# Editing a minibinder against a bacterial GIY-YIG protein

The target was a bacterial protein containing a GIY-YIG domain, a fold best known from nucleases. Its binding site was a mostly helical surface bordered by a strand and loops.

Target sequence: MNSYFVYIVRCSDEAYYTGITNDIDRRISEHNFGIDSKCFTFKRRPVELVYSEYFSNVKDAISMEKRIKGWTRKKKEALIKGDFEELVRLSKKGSHTSTGSV

Starting minibinder, 75 residues: EPLVLGSLVFRDRRELRAFARRNPGEFEPALEEAIRESRQLRRAARRNRRARRAFRQLSKVLVDAVFSDDDDDDQ

Backbone model:
Amino acid sequence: MNSYFVYIVRCSDEAYYTGITNDIDRRISEHNFGIDSKCFTFKRRPVELVYSEYFSNVKDAISMEKRIKGWTRKKKEALIKGDFEELVRLSKKGSHTSTGSV
Amino acid sequence: EPLVLGSLVFRDRRELRAFARRNPGEFEPALEEAIRESRQLRRAARRNRRARRAFRQLSKVLVDAVFSDDDDDDQ
């Protein structure tokens, strides 16, 4: 059985970072130890895990990670709280650019 | 892996999004019911490992279902 986790960390400046890993504890330690100076979190340490979700299928994990990465801060916060009523409200708010530029 | 939203079952995300577009009268009630169920499961998940697992499974489907509109642009 393969294990994949999609996660969100809160950085020291309150920014959110979304990632995917097969080992949450190791990955959070790597972020805080600063093994990759090019990572978004390097200058924003320490980070705190605020959301994680297990997947047995890597395609599902990748799809969810990509979707969450594109979200606004408010959508990420609603997911962190598990507040799907708020997520629905935010998805219908129309904060994205209007279509029909032609 | 099939996506289960209340009584609705979908083969994949594309099928879910197409159904939502074609059948809003059936999709929206199922989504609302699933959202209510997620709230109940989240409350139960603190003391119940089965409820926590169920909440996690439902959350995955809800992320796809709630944001099916993100991919509704005609292209």

Every structure and outcome here was a computational prediction, best read as a plausible guess rather than a measurement.

In the starting model, binder helices 2 and 3 covered a largely hydrophobic patch that included target M64, W71, F84, L87 and V88, with charged target residues such as E53, R67 and E85 around it. Each trial edited the parent sequence, meaning the best design up to that point. Edits always refer to binder positions.

## Trial 1: R13P + K60R

Looking at R13P + K60R, the predicted binding verdict was neutral, and the parent sequence stayed. Binder R13, in helix 1, had no consistent partner, and proline only grazed target D60. In helix 3, K60 lay against target E53, while arginine also reached target F55. That edit kept a long, positive side chain beside an acidic strand residue, which may explain why little changed.

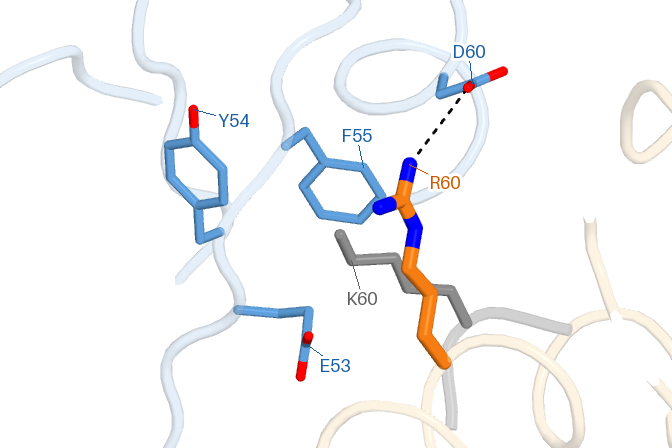
K60R beside target E53, Y54, F55 and D60, with the old side chain in gray, the new one in orange and target residues in blue. Throughout, dashed lines are the polar contacts of just the one model drawn; a bond that most other predictions lack is treated as absent in the text.

## Trial 2: V63I + D70E

With V63I + D70E, the binder was predicted to hold the target more tightly, and this became the parent sequence. Both edits lengthened a helix 3 side chain by one carbon. V63 had touched target M64 and F84, and isoleucine added W71 and L79. D70 had lacked a stable partner, whereas glutamate formed a salt bridge with target R67. Fuller hydrophobic packing and a longer reach toward a positive charge were both plausible benefits, though the trial could not separate them.

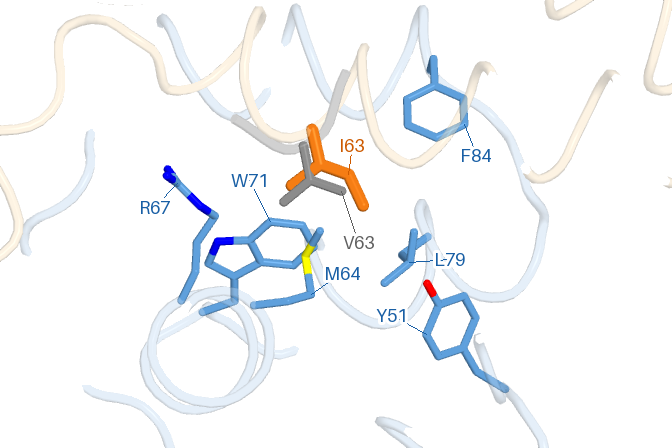
V63I among target Y51, M64, R67, W71, L79 and F84.

## Trial 3: D64W + F67L

If D64W + F67L was made, predicted binding was comparable, so neither edit was kept. In helix 3, tryptophan traded D64's salt bridge with target R67 for packing against target D60 and M64. Binder F67 had spanned target R67, W71, K75, L87 and S91, but the smaller leucine reached only R67 and W71. Binder V66 also lost target V88. The tryptophan's broad surface may have offset these losses.

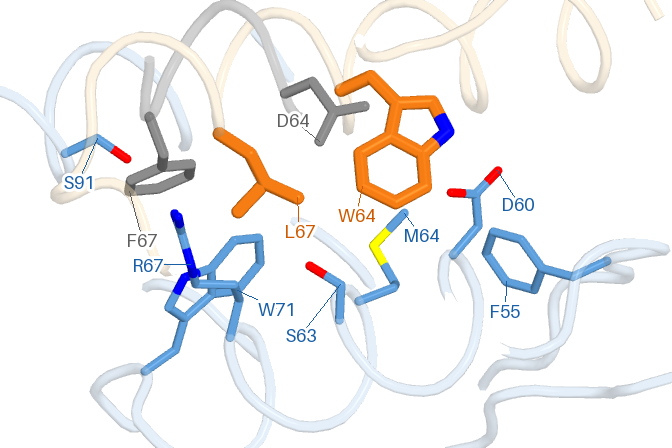
F67L and D64W near target F55, D60, M64, R67, W71 and S91.

## Trial 4: R56H + K60N

The predicted affinity class for R56H + K60N was compromised, and the pair was dropped. Both positions faced the target's strand from helix 3. R56 had rested against target E53, which histidine only brushed. In this parent, K60 made a salt bridge with E53 and a hydrogen bond to the target Y54 backbone. Asparagine still touched target E53 and F55 and hydrogen-bonded to E53, but lost the charge pairing and the backbone bond. Binder R13 also lost a hydrogen bond to target S63. Removing positive charge beside E53 was a plausible cost.

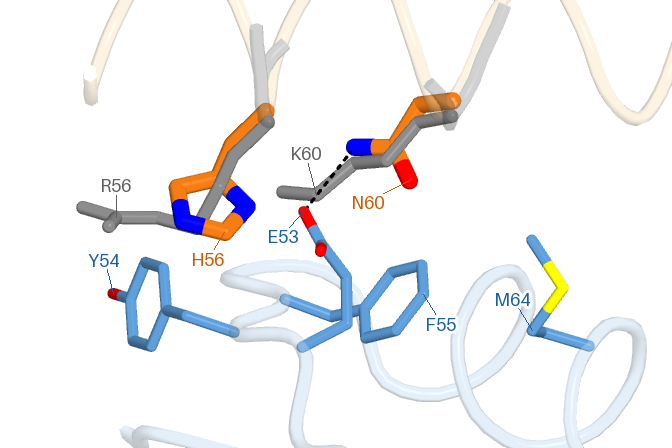
K60N and R56H beside target E53, Y54, F55 and M64.

## Trial 5: S38D + R42E + F67M

Taken as a whole, the S38D + R42E + F67M variant was predicted to bind far less tightly than the parent sequence and was discarded. It had no reliable placement on the target, so only the old contacts offered clues. In helix 2, S38 had skimmed target F84, and R42 had hydrogen-bonded to the backbone of target K81 and G82. Glutamate cannot donate such bonds, and aspartate would bring a charge near the F84 ring. Methionine also removed the aromatic ring that lay against target R67 and W71. Any of these could have contributed.

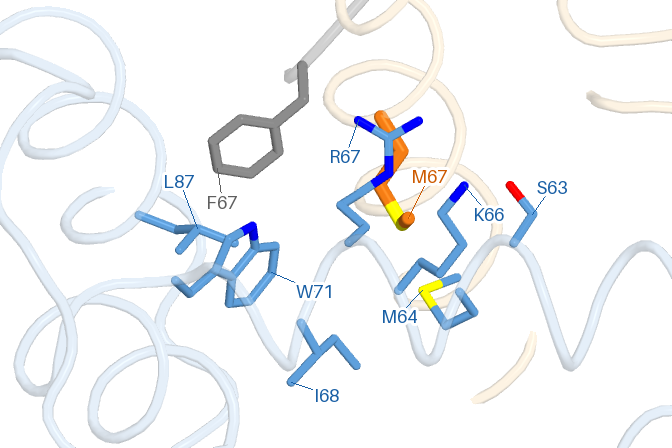
F67M laid onto the parent's pose, near target M64, R67, I68, W71 and L87.

## Trial 6: I35H + V66L

Under I35H + V66L, the predicted interface became far weaker, and the parent sequence remained. Binder I35, in helix 2, had nestled against target F84, E85 and V88, while V66 met V88 from helix 3. The variant's position on the target was too uncertain to assign new contacts. Polar histidine may have suited this greasy surface poorly, or the larger leucine may have crowded it.

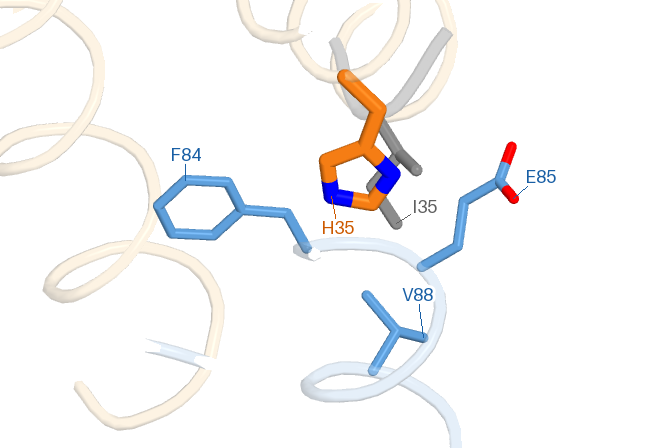
I35H beside target F84, E85 and V88.

## Trial 7: I35F + R42E + F55L

For I35F + R42E + F55L, the computed binding verdict was strongly unfavorable, and nothing was carried forward. Again, no trustworthy binding arrangement emerged. Phenylalanine put a bulky ring where I35 had fitted against target F84, E85 and V88. Leucine replaced binder F55, whose ring in helix 3 had covered target G82 and F84. R42E removed the donor to the target's K81 and G82 backbone. That edit also appeared in trial 5, making it a suspect, but it was never tested alone.

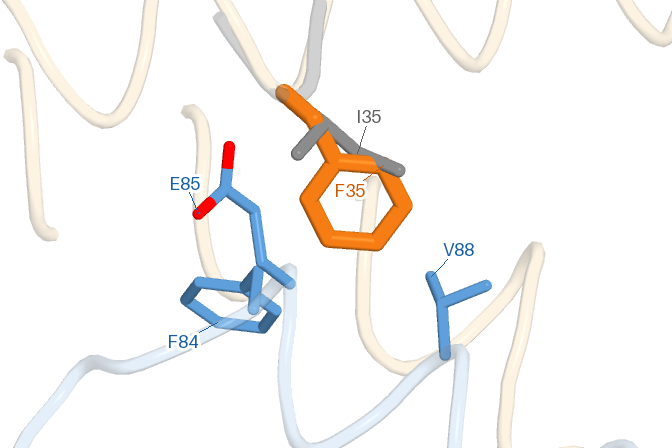
I35F laid onto the parent's pose, beside target F84, E85 and V88.

## Trial 8: R13K + D69L

Carrying R13K + D69L, the binder was predicted to grip the target far more tightly, and it became the parent sequence. By now R13 formed a salt bridge with target D60 and a hydrogen bond to S63, but sat close to the like charge of target R67. Lysine kept only the salt bridge. In helix 3, D69 had no regular partner, whereas leucine leaned on target K92, whose long side chain offers a nonpolar surface.

Elsewhere, binder L31 gained target V88, and V66 gained W71 and L87. Binder I63 lost target W71, F67 lost K75, and D64 lost its salt bridge with R67. Reduced repulsion and redistributed packing could both have helped.

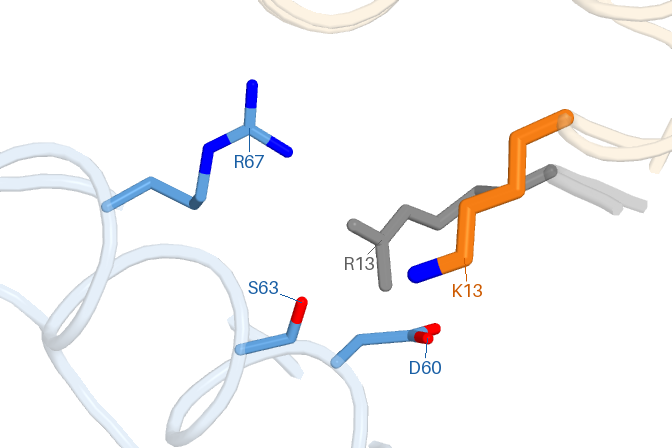
R13K near target D60, S63 and R67.

## Trial 9: F55Y + R56H

With F55Y + R56H made, binding was expected to be comparable, so the parent sequence stayed. Tyrosine kept binder F55's contact with target F84 but not with G82. R56 had only grazed target E53 in this parent, while histidine lay against it and formed a hydrogen bond. Binder L69 gained target V88, and I63 lost F84. The gains and losses apparently balanced.

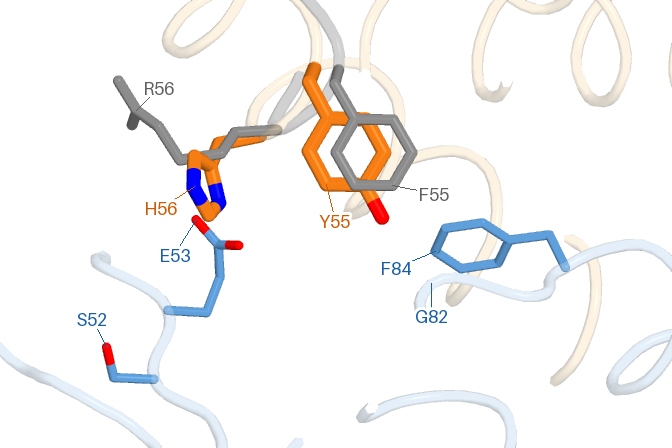
F55Y and R56H near target S52, E53, G82 and F84.

## Trial 10: D12S + R56H + D73A

The computed affinity class for D12S + R56H + D73A was essentially unaltered, and the edits were not adopted. Position 12, in a loop, and position 73, in helix 3, made no lasting target contact before or after. H56 again hydrogen-bonded to target E53, and binder L69 again reached target V88. These additions brought no clear benefit here. Still, H56 was tolerated in both this trial and trial 9, which cast suspicion on K60N in trial 4.

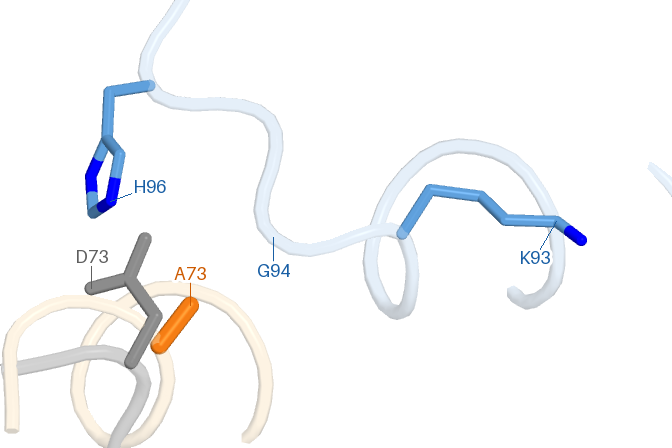
D73A near target K93, G94 and H96.

## Trial 11: E28R + S38I + V66Y

The E28R + S38I + V66Y variant was predicted to bind far less tightly than the parent sequence and was set aside. It could not be placed on the target with confidence. Binder E28, in helix 2, had formed a salt bridge with target K92, so arginine probably turned attraction into repulsion. Isoleucine added bulk where S38 had just brushed target F84. Tyrosine may have been too large for V66's place against target W71 and L87. The individual costs remained unknown.

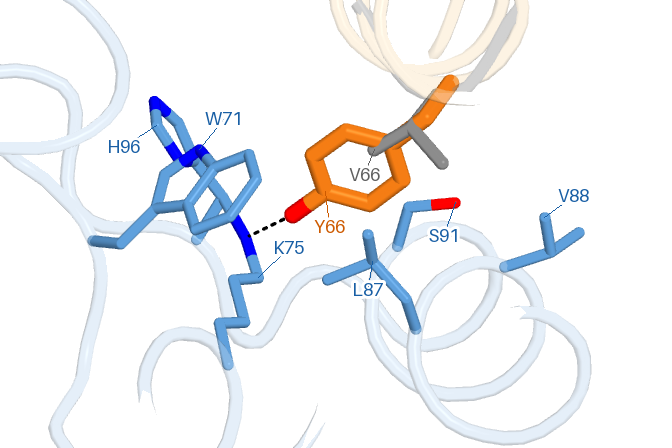
V66Y among target W71, K75, L87, V88, S91 and H96.

## Trial 12: F55Y + R56H + D73A

Under F55Y + R56H + D73A, the modelled interface became stronger, and this variant became the parent sequence. As in trial 9, Y55 touched target F84 but not G82, H56 hydrogen-bonded to E53, and binder L69 gained target V88 while I63 lost F84. This time alanine, replacing the unpartnered D73, rested against target K93. Binder R17 was no longer near the like charge of target R67, and R42 stopped packing against G82.

Only D73A distinguished this variant from trial 9, suggesting that it helped in this setting, perhaps through the K93 contact. It had brought no evident gain in trial 10, so its value seemed to depend on the accompanying edits.

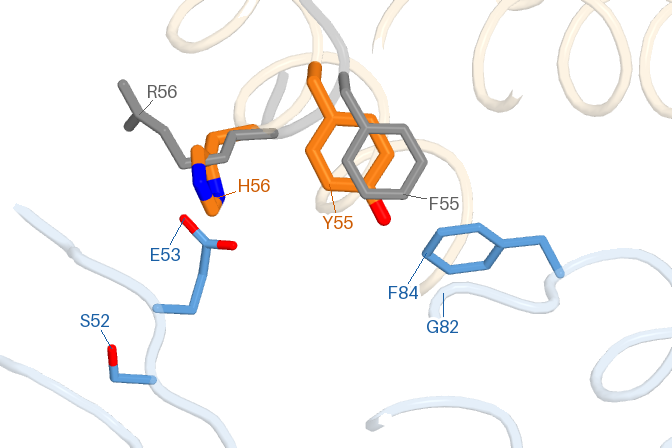
F55Y and R56H with target S52, E53, G82 and F84.

## Trial 13: E28D + F67T

Looking at E28D + F67T, the predicted binding verdict was unfavorable, and both edits were dropped. The shorter aspartate gave up E28's salt bridge and hardly reached target K92. Binder F67 had contacted target M64, R67 and W71, with a backbone hydrogen bond to R67, while threonine kept only the packing against R67. Binder Y55 lost target F84, V66 exchanged W71 for V88, and E70 gained a hydrogen bond to S91. The shorter side chains probably gave up more than these shifts recovered.

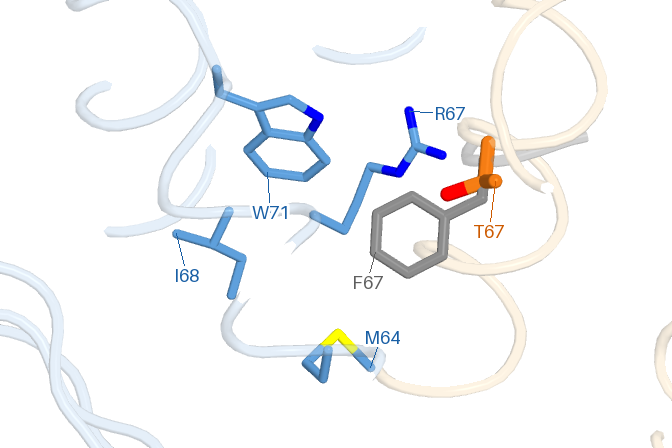
F67T near target M64, R67, I68 and W71.

## Trial 14: E28D + V66A

With E28D + V66A, the binder was predicted to hold the target more loosely, so the parent sequence stayed. Here D28 retained the salt bridge with target K92, which pointed toward position 66 without proving it responsible. Alanine kept target L87 and made a backbone hydrogen bond to S91, but lost W71. Neighboring binder F67 lost target M64, W71 and its backbone bond to R67. Binder D64 regained a salt bridge with target R67, although K13 now sat near that positive charge. Thinner packing around W71 was a plausible cause.

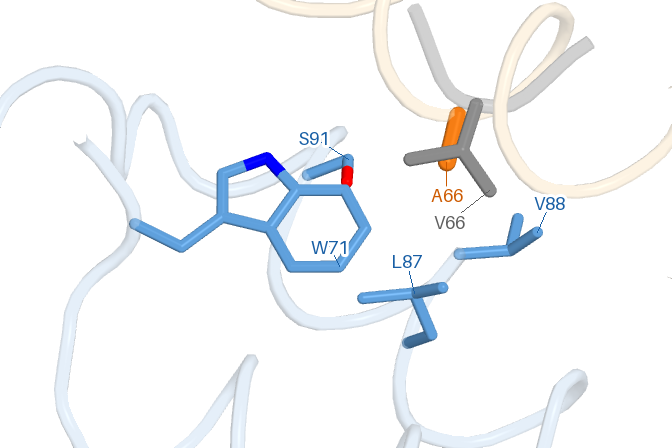
V66A beside target W71, L87, V88 and S91.

## Trial 15: Q40R + N48S

If Q40R + N48S was introduced, computed binding was comparable, and the parent sequence was retained. Neither position 40, in helix 2, nor position 48, in a loop, engaged the target consistently with its old or new side chain. Polar swaps away from the interface presumably had little to alter.

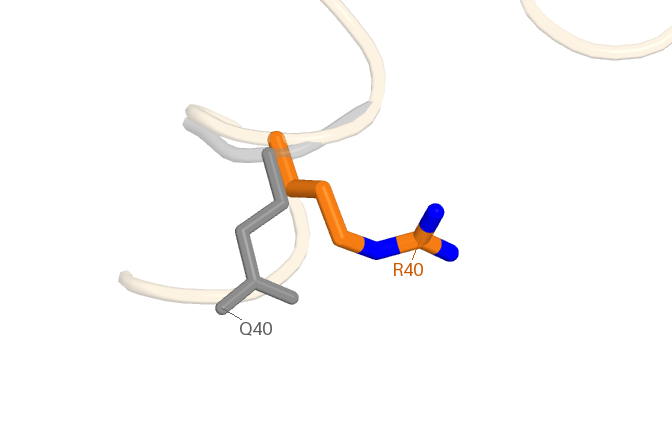
Q40R, with no target residue close enough to be drawn.

## Trial 16: I35L + F67I

The predicted affinity class for I35L + F67I was severely compromised, and the pair was rejected. Leucine preserved I35's contacts with target F84, E85 and V88. Isoleucine at 67 touched only target R67, losing M64, W71 and the backbone hydrogen bond. Binder L69 lost target V88, while V66 gained it and R39 gained packing against E85. Losing the aromatic ring was a plausible cost, though leucine at 67 had been tolerated alongside D64W. An effect from I35L could not be excluded, and the contacts did not fully explain so large a drop.

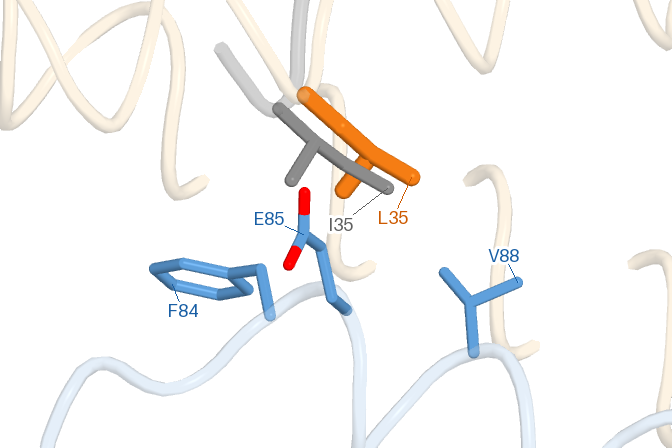
I35L beside target F84, E85 and V88.

## The resulting design and what the predictions favored

The best design came from trial 12 and carried R13K + F55Y + R56H + V63I + D69L + D70E + D73A. It was predicted to bind far better than the starting design, with a confidently modelled interface.

Final sequence: EPLVLGSLVFRDKRELRAFARRNPGEFEPALEEAIRESRQLRRAARRNRRARRAYHQLSKVLIDAVFSLEDDADQ

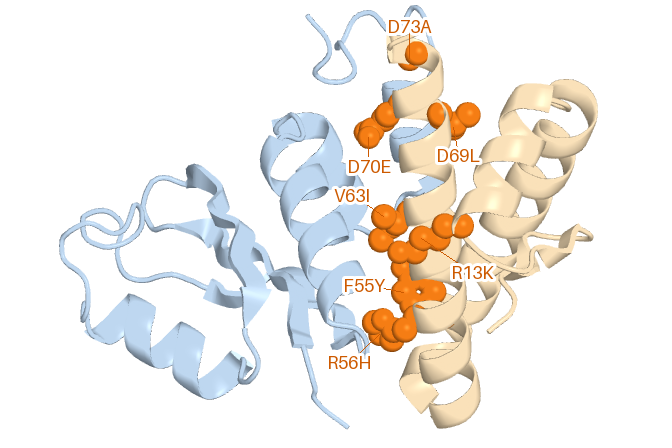
The whole final complex, with the target in pale blue, the binder in pale orange and side chains that differ from the start as orange spheres.

The predictions favored a closely fitted hydrophobic center. Binder L31, I35 and L69 met target V88, while I35, Y55, S59 and L62 surrounded F84. Binder I63 reached target M64 and L79, V66 covered W71 and L87, and F67 lay against M64, R67 and W71. Isoleucine at 35, valine at 66 and phenylalanine at 67 were the safest choices. Every variant altering 35 or 66 fared worse, though always with other edits present.

Around that center, the models favored complementary polar groups. Acidic binder E28 paired with target K92, E70 with R67 and K75, and D71 with R67. Basic binder K13 and R39 paired with target D60 and E85. Binder H56 and K60 met the strand at E53, and R42 donated a hydrogen bond to the target K81 backbone. The best design also had nonpolar residues at 69 and 73, the latter against target K93.

The predictions argued against reversing the charge at 28 or 42, putting asparagine at 60, resizing 66, or replacing F67 with threonine or isoleucine. Because edits always came in combinations, these were cautions drawn from whole variants rather than proven effects of single residues.